The starting design is a 79-residue, three-helix minibinder that lies against a mostly helical face of its target, a transcription antitermination regulator from Actinomycetes.

Target sequence: MATEDGLVDSEVDVSTRLAQMAQQLRVAGEDEASATTRIAQAAIETIKGADYASVTLVSARGVITTPVAVGDLARQCDNLQQQLGEGPCLTAAAGDDTVVWIDDMTTETRWPAFSRAADDLGIAAMACFSLFVSEDDTFGALNVHSTTTGVFDTQARSIGELFAAHAAVEMASVRANDQIRAALTTRDTIGQAKGMLMERYGVDDSHAFRLLTTISQERNIKLAVIAQHVIDAGPN

Starting binder: SEMTPEEQYDEFTSIAKDILKEAEEKYGKDNPAVKFVKKNLDAVLDKFKELIEKGEVDTKGMASFFNSFILSLLRYLAR

The two are predicted to dock like this:
Amino acid sequence: MATEDGLVDSEVDVSTRLAQMAQQLRVAGEDEASATTRIAQAAIETIKGADYASVTLVSARGVITTPVAVGDLARQCDNLQQQLGEGPCLTAAAGDDTVVWIDDMTTETRWPAFSRAADDLGIAAMACFSLFVSEDDTFGALNVHSTTTGVFDTQARSIGELFAAHAAVEMASVRANDQIRAALTTRDTIGQAKGMLMERYGVDDSHAFRLLTTISQERNIKLAVIAQHVIDAGPN
Amino acid sequence: SEMTPEEQYDEFTSIAKDILKEAEEKYGKDNPAVKFVKKNLDAVLDKFKELIEKGEVDTKGMASFFNSFILSLLRYLAR
Repeated sequence: MATEDGLVDSEVDVSTRLAQMAQQLRVAGEDEASATTRIAQAAIETIKGADYASVTLVSARGVITTPVAVGDLARQCDNLQQQLGEGPCLTAAAGDDTVVWIDDMTTETRWPAFSRAADDLGIAAMACFSLFVSEDDTFGALNVHSTTTGVFDTQARSIGELFAAHAAVEMASVRANDQIRAALTTRDTIGQAKGMLMERYGVDDSHAFRLLTTISQERNIKLAVIAQHVIDAGPN
Repeated sequence: SEMTPEEQYDEFTSIAKDILKEAEEKYGKDNPAVKFVKKNLDAVLDKFKELIEKGEVDTKGMASFFNSFILSLLRYLAR
């Protein structure tokens, strides 16, 4: 029987337990943007010497966006790289290395305009960890910054890579959820319009849906637009 | 009783293999989303192994991180 195949091995069925755990965490109410901020905060708390952090996305054309910054200097540092067209985030986002280090900003020569400006801001050390979010043209980095030179060691590398993997998944989830939320908003609009038609004309759900689809087809207007017009024209 | 870091790593590895196997069966190994999941799972497990070998792991912190990471993966795969 089909239901037995879905239930037979619940004690060993890891995917069922994972789905239940995911539902419990989802009910706890944290959205993906807040989750990414918590990842950056946890990186600061876990990586010895880290003072600031950011999550940076870099498009194939080199356009930098900073969806998450913990500490104003982290965002300013990302802005410098955008302005100067050079820096460790752009290098990490190219995907050649898992991490790009700057142990001492005063001796950094790979990006001389960046290192000079970053030193002026008081940024003494950085580690940029590659994010692999390249299902499209966008690459990224998790960046940690310190006001103290030489603080990032091999343990910081391992911990930073853990948080980078987590941030990559959340950034990919943010994009997927935005698309899902747009689709769900459209469905909610259609559902509300159906409910108003059901109440107004005393028709059932499928009749209300046929009214909307008939108007949509007759006028060659998308169903969601017709539904929005019904909502906007409602008696209240 | 509390799990050792090695026992906890073994549990994480088992969970990771099941997630990847289900994703591969549903979408195919060559699907970009499956490759993305595999890459990030492999990276996390490799770094946990390194931290465990160096004696530098907090088992409660490791469990907390892994649970949040798995939630993020499951959210991503549900798209």

Binder helices 2 and 3 flank the target helix carrying Leu162, His166 and Val169, while helices 1 and 3 reach target Leu18 on a second helix. All structures and binding changes here are computed predictions, not observations. Each round mutates the working design, the best binder so far, and residues are the binder's unless assigned to the target.

Q: Does Ala78Ile strengthen, weaken or preserve binding?

A: Preserves it, by this estimate. Ala78, in helix 3, has no stable contact. Isoleucine reaches target Ala22, but to no evident benefit, so alanine stays.

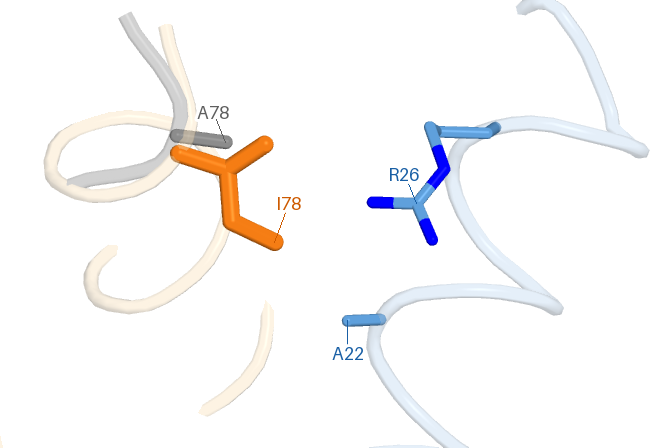
Ala78Ile near target Ala22 and Arg26, with the old side chain gray, the new one orange and target residues blue. Here and below, any dashes link polar atoms that lie close in one sampled model; a bond that most other predictions lack is treated as absent in the text.

Q: Does Ser72Phe push affinity up or down?

A: Far down, the prediction says. Ser72, in helix 3, hydrogen-bonds to target His166 and Glu170 and rests against target Val169. The mutant cannot be placed reliably, perhaps because a ring does not fit where the helices meet so closely.

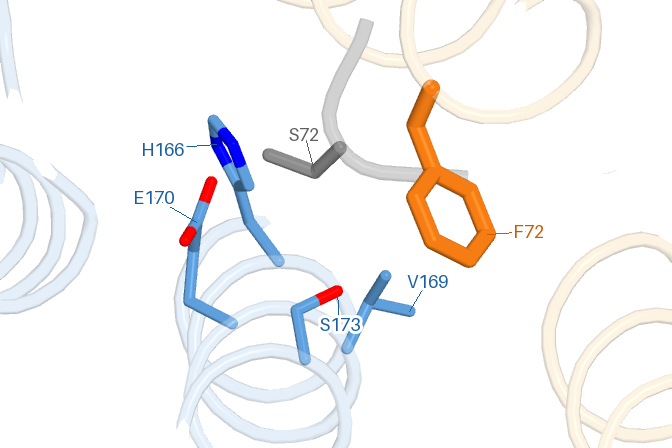
Ser72Phe overlaid on the earlier pose, by target His166, Val169 and Glu170.

Q: Would the binder bind better or worse after Lys47Asn?

A: Better, as modelled. On helix 2, a salt bridge to target Glu161 becomes a hydrogen bond, while contacts with target Ser158 and Leu162 persist. Lys54 also gains a hydrogen bond to target Thr154. The shorter amide may let the helix settle more comfortably. Asn47 joins the working design.

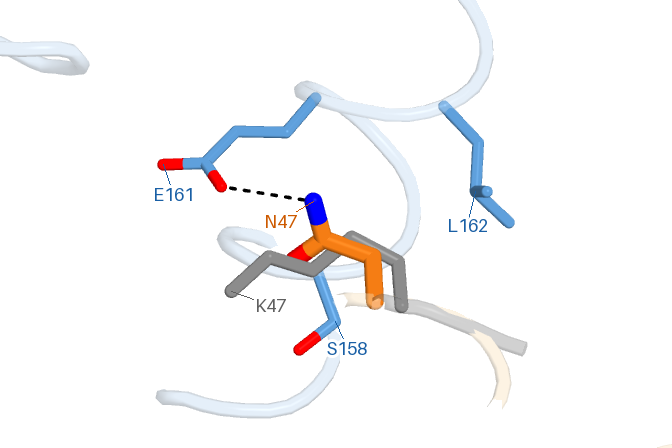
Lys47Asn beside target Ser158, Glu161 and Leu162.

Q: How does Lys39His/Asn47Thr/Ser72Trp/Tyr76Ile affect recognition of the target?

A: Predicted recognition suffers greatly. The original residues meet target Phe132, Glu161, His166 and Ala172, respectively, and no dependable pose emerges without them. Bulk at position 72 is again a suspect, though the mutations cannot be separated.

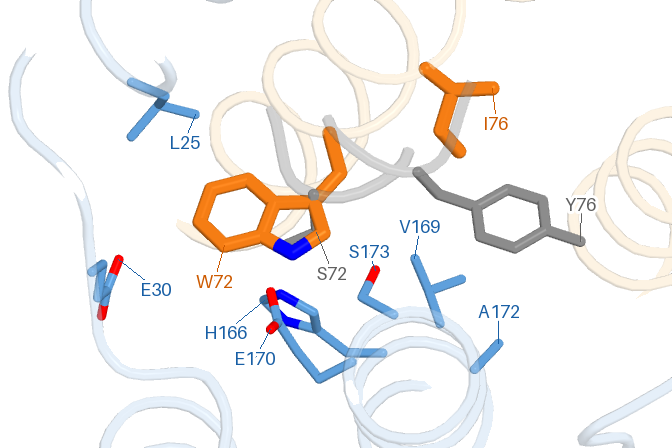
Ser72Trp and Tyr76Ile overlaid on the earlier pose, near target His166, Glu170 and Ala172.

Q: Is binding strengthened, weakened or preserved by Glu56Pro/Leu74Phe/Tyr76Asn/Arg79Gln?

A: Greatly weakened, by this estimate. Positions 56 and 74 now only graze their target partners, Gln155 and Leu18, and position 79 releases target Ala176. Asn76 trades ring packing on target Ala172 for a hydrogen bond to the backbone of target Val169. The binder shifts, and the new bond probably cannot repay the lost packing.

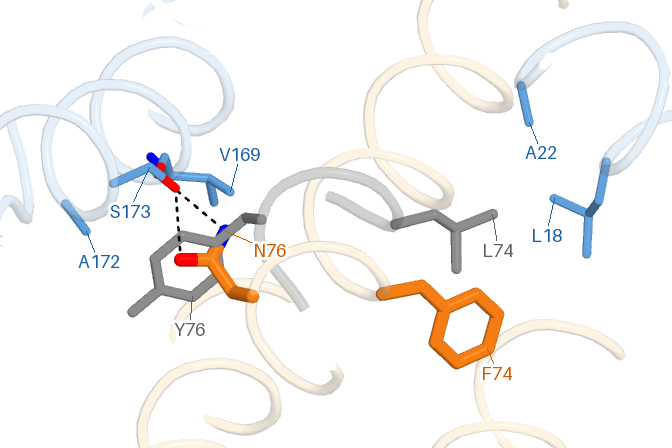
Tyr76Asn and Leu74Phe with target Leu18, Val169 and Ala172.

Q: Which way does Leu71Gly move affinity?

A: Neither way, it seems from the model. Leu71, in helix 3, lies against target Met21 and Leu25. Glycine gives up both and the binder shifts, suggesting that this packing is dispensable. The working design keeps leucine.

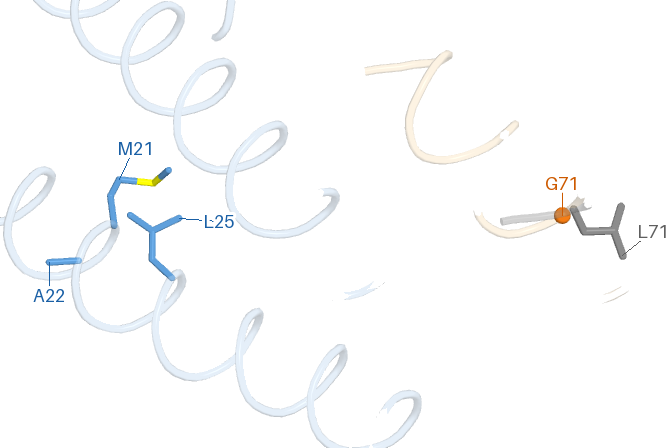
Leu71Gly facing target Met21, Ala22 and Leu25.

Q: Would binding be better or worse with Ile19Ala/Phe36Leu/Phe69Ala/Leu74Gly?

A: Much worse, as computed. Ile19 and Leu74 cover target Leu18, Phe36 lies between target Phe132 and Val169, and Phe69 meets target Ala165 and His166. Shrinking them all leaves no credible pose, plausibly because too much hydrophobic surface disappears.

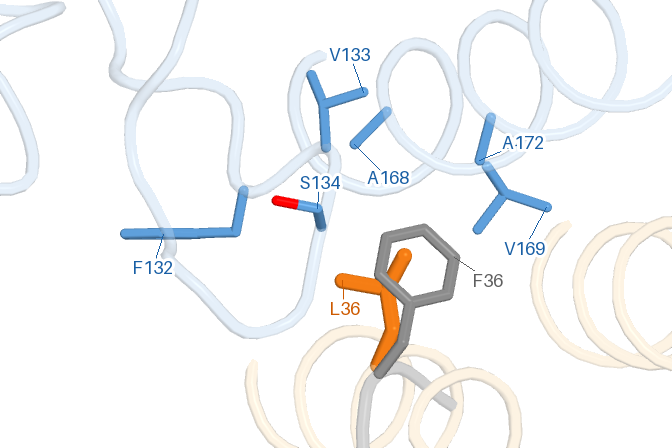
Phe36Leu overlaid on the earlier pose, among target Phe132, Val133, Val169 and Ala172.

Q: What does Leu71Ile do to recognition?

A: Predicted recognition looks essentially the same. Despite a shift in pose, isoleucine touches target Met21 and Leu25 as leucine does, consistent with a tolerant position. It is not adopted.

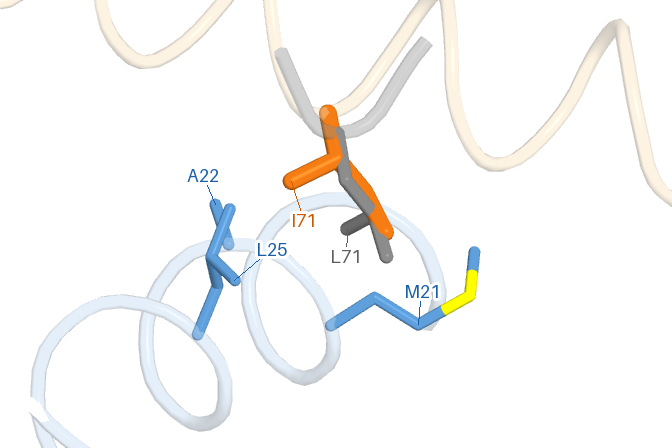
Leu71Ile next to target Met21 and Leu25.

Q: Does Lys35Tyr strengthen, weaken or preserve binding?

A: Preserves it, by this estimate. Lys35, on helix 2, only brushes target Glu135, whereas tyrosine leans on target Phe132. The binder moves and Leu74 leaves target Leu18, so gain and loss may cancel. Lysine stays.

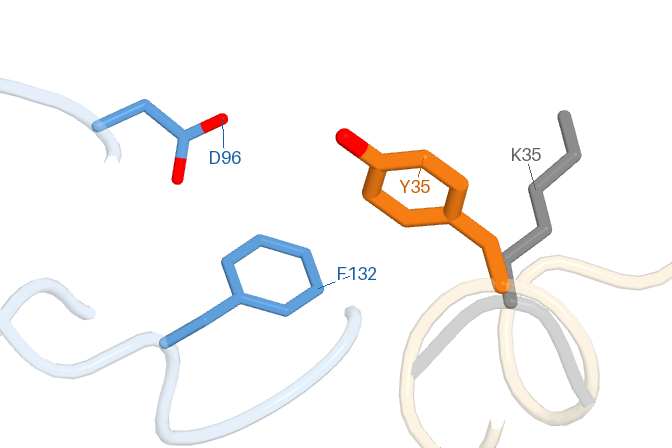
Lys35Tyr near target Asp96 and Phe132.

Q: Does affinity rise or fall with Lys35His/Leu73Phe/Leu74Phe/Tyr76Trp?

A: Predicted affinity falls steeply. Leu73, Leu74 and Tyr76 fit against target Val169, Leu18 and Ala172, respectively. Enlarging all three may crowd helix 3, but the mutant has no trustworthy pose to confirm this.

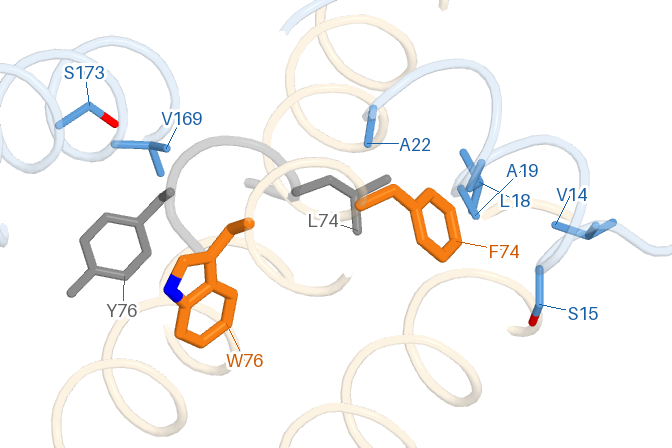
Tyr76Trp and Leu74Phe overlaid on the earlier pose, near target Leu18, Val169 and Ser173.

Q: Would the binder bind better or worse after Ala43Ile/Gly61Ala/Ser72Ala/Arg79Val?

A: Better, as modelled. Ala43 scarcely reaches target Ala165, while isoleucine spans target Thr98, Glu161 and Ala165. Ala61 adds a methyl group against target Ser15 and Leu18. Ala72 sheds serine's hydrogen bonds but nestles against target Val169 and Glu170, and Val79 retains target Ala176.

The binder resettles, bringing Phe48 onto target Leu18 and giving loop residues Glu56 and Asp58 hydrogen bonds to target Gln155 and Ser15. Snugger nonpolar packing is a plausible cause, although this round isolates no mutation. All four enter the working design.

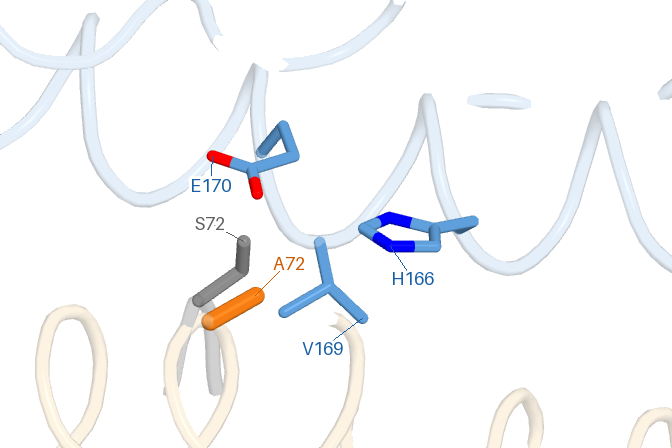
Ser72Ala beside target His166, Val169 and Glu170.

Q: How does recognition respond to Asn47Tyr/Ala61Gly/Phe65Tyr/Arg75Tyr?

A: It suffers badly in the prediction. All three tyrosines find contacts, but Asn47's hydrogen bond to target Glu161, Arg75's salt bridge to target Glu170 and Ala61's packing vanish as the pose shifts. A new hydrogen bond from Tyr75 to target Arg26 apparently cannot compensate.

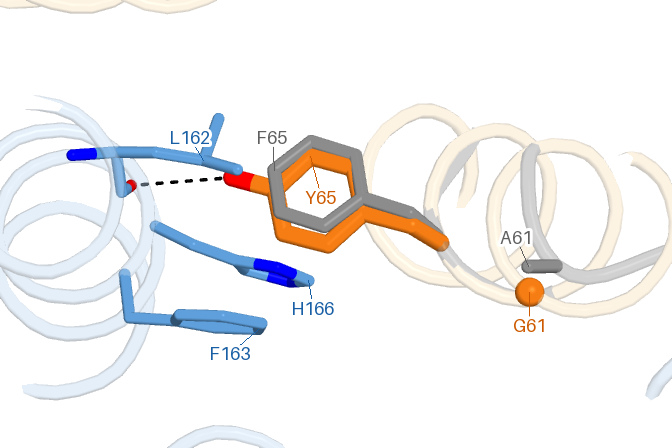
Phe65Tyr and Ala61Gly, shown with target Leu162, Phe163 and His166.

Q: Does Asn40Leu/Glu56Phe/Phe69His/Arg75Leu strengthen, weaken or preserve binding?

A: Weakens it greatly, by this estimate. Leu40 keeps asparagine's partners, Phe56 swaps target Gln155 for Val14 and Leu18, and His69 hydrogen-bonds to target His166 but leaves target Val169. Leu75 cannot form the salt bridge, and the shifted binder loses the hydrogen bonds at positions 47, 56 and 58. These polar links may help hold it in register.

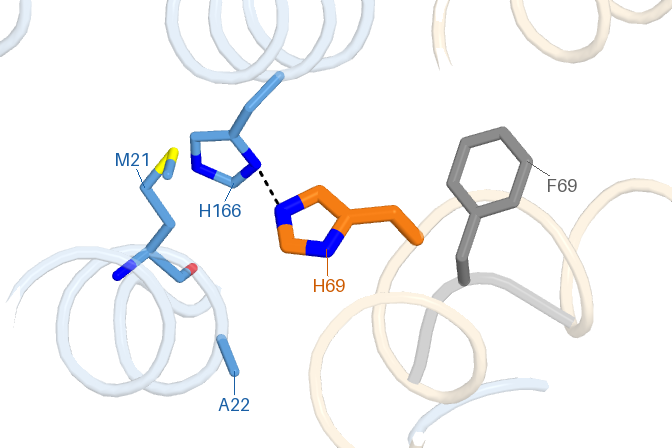
Phe69His near target Met21, Ala22 and His166.

Q: Does Glu56Ala/Ala61Gln/Phe65Lys/Arg75Gln push affinity up or down?

A: Sharply down, as computed, with no reliable pose. Phe65 sits among target Met21, Leu162 and His166, a largely nonpolar site that probably disfavors lysine's charge. Losing the side chains that bond to target Gln155 and Glu170, or enlarging Ala61, could also contribute.

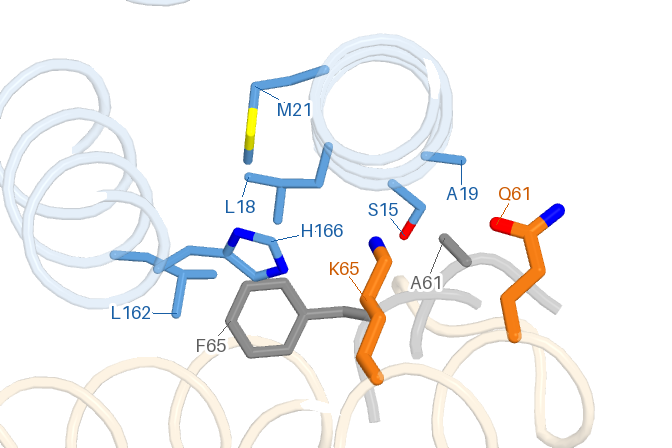
Phe65Lys and Ala61Gln with target Ser15, Leu18, Met21, Leu162 and His166.

Q: Would binding be better or worse with Ile43Leu?

A: Worse, the model suggests. Leucine loses target Thr98 and only skims target Glu161 and Ala165 as the binder shifts. The two side chains are the same size, so isoleucine's branching near the backbone seems to suit this site.

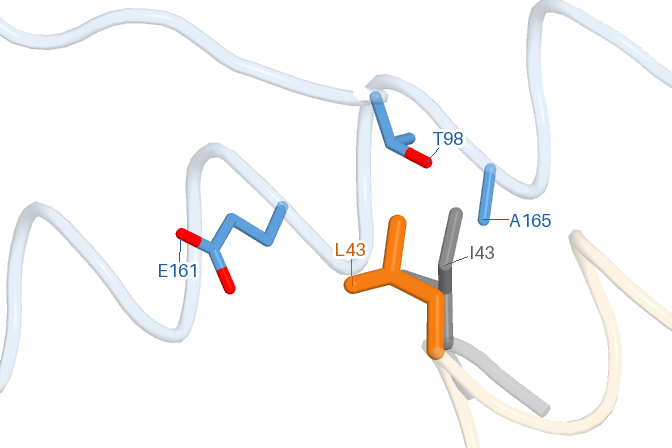
Ile43Leu by target Thr98, Glu161 and Ala165.

Q: What is the effect of Asn40Lys/Ile43Leu/Ala61Gln/Ala72Ser on recognition?

A: Predicted recognition suffers, and the binder adopts a different pose. Lys40 hydrogen-bonds to the backbone of target Leu131, and Ser72 regains its bonds to target His166 and Glu170. However, positions 43 and 61 lose their packing, which may matter more.

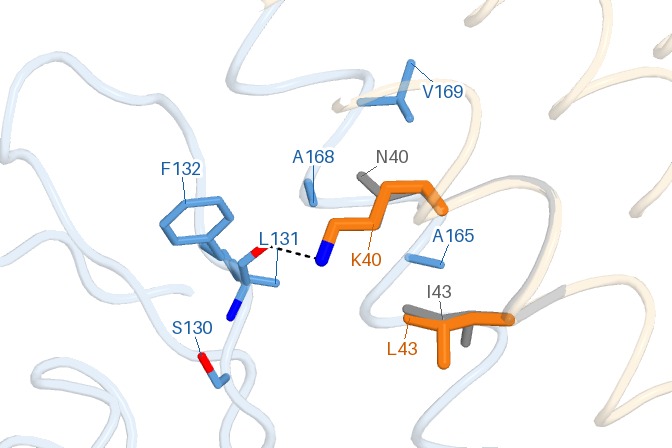
Asn40Lys and Ile43Leu near target Leu131, Ala165 and Val169.

Q: Is binding strengthened, weakened or preserved by Asp46Lys?

A: Preserved, by this estimate. Asp46, on helix 2, has no lasting contact. Lysine just brushes target Glu161, probably too loosely for the opposite charges to help. Aspartate stays.

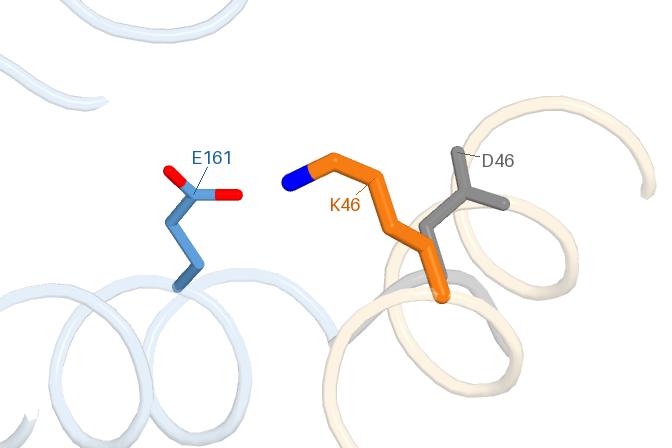
Asp46Lys near target Glu161.

Q: Which way does Phe36Trp move affinity?

A: Far down, in the prediction. Tryptophan keeps phenylalanine's contacts with target Ala168, Val169 and Ala172 and adds hydrogen bonds to the backbone of target Phe132 and Val133. Yet the binder shifts, Glu56 and Asp58 lose their hydrogen bonds, and Val79 leaves target Ala176. The larger ring seems to gain locally at the expense of the whole fit.

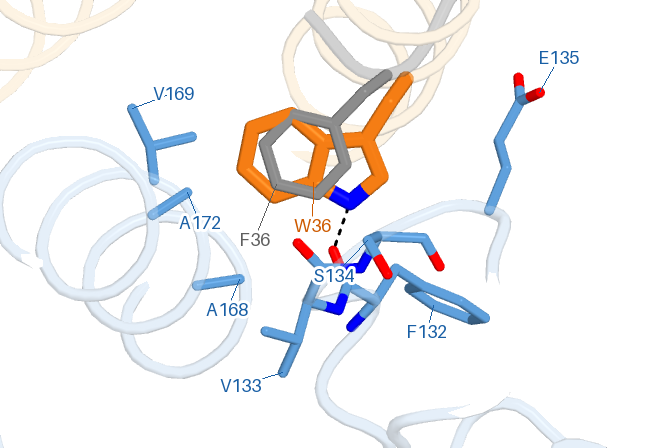
Phe36Trp among target Phe132, Val133, Ala168, Val169 and Ala172.

The best design overall carries Ala43Ile/Lys47Asn/Gly61Ala/Ser72Ala/Arg79Val. It is predicted to bind far better than the start, with a confidently modelled interface.

Final binder: SEMTPEEQYDEFTSIAKDILKEAEEKYGKDNPAVKFVKKNLDIVLDNFKELIEKGEVDTKAMASFFNSFILALLRYLAV

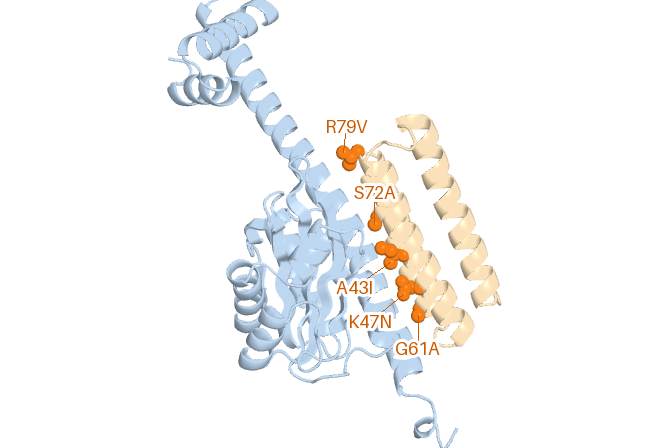
The final complex, with the target pale blue, the binder pale orange and side chains that differ from the start as orange spheres.

The predictions favor a close-fitting hydrophobic face along the target helix from Leu162 to Ala172. Phe36, Phe65, Phe69, Leu73 and Tyr76 supply much of it, with beta-branched Ile43 reaching target Thr98. Small side chains suit position 72, against target Val169, and apparently position 61, against target Leu18. Around this core, Asn47, Glu56, Asp58 and Arg75 make polar links to target Glu161, Gln155, Ser15 and Glu170, respectively.

Single mutations support the preferences at positions 36, 43, 47 and 72, while the rest are inferred from contacts and combined changes. Positions 35, 46, 71 and 78 tolerate the single substitutions tried. The predictions argue against large rings at 72, tryptophan at 36, leucine at 43, stripping or enlarging several hydrophobic residues together, and new contacts that cost the binder its outer hydrogen bonds.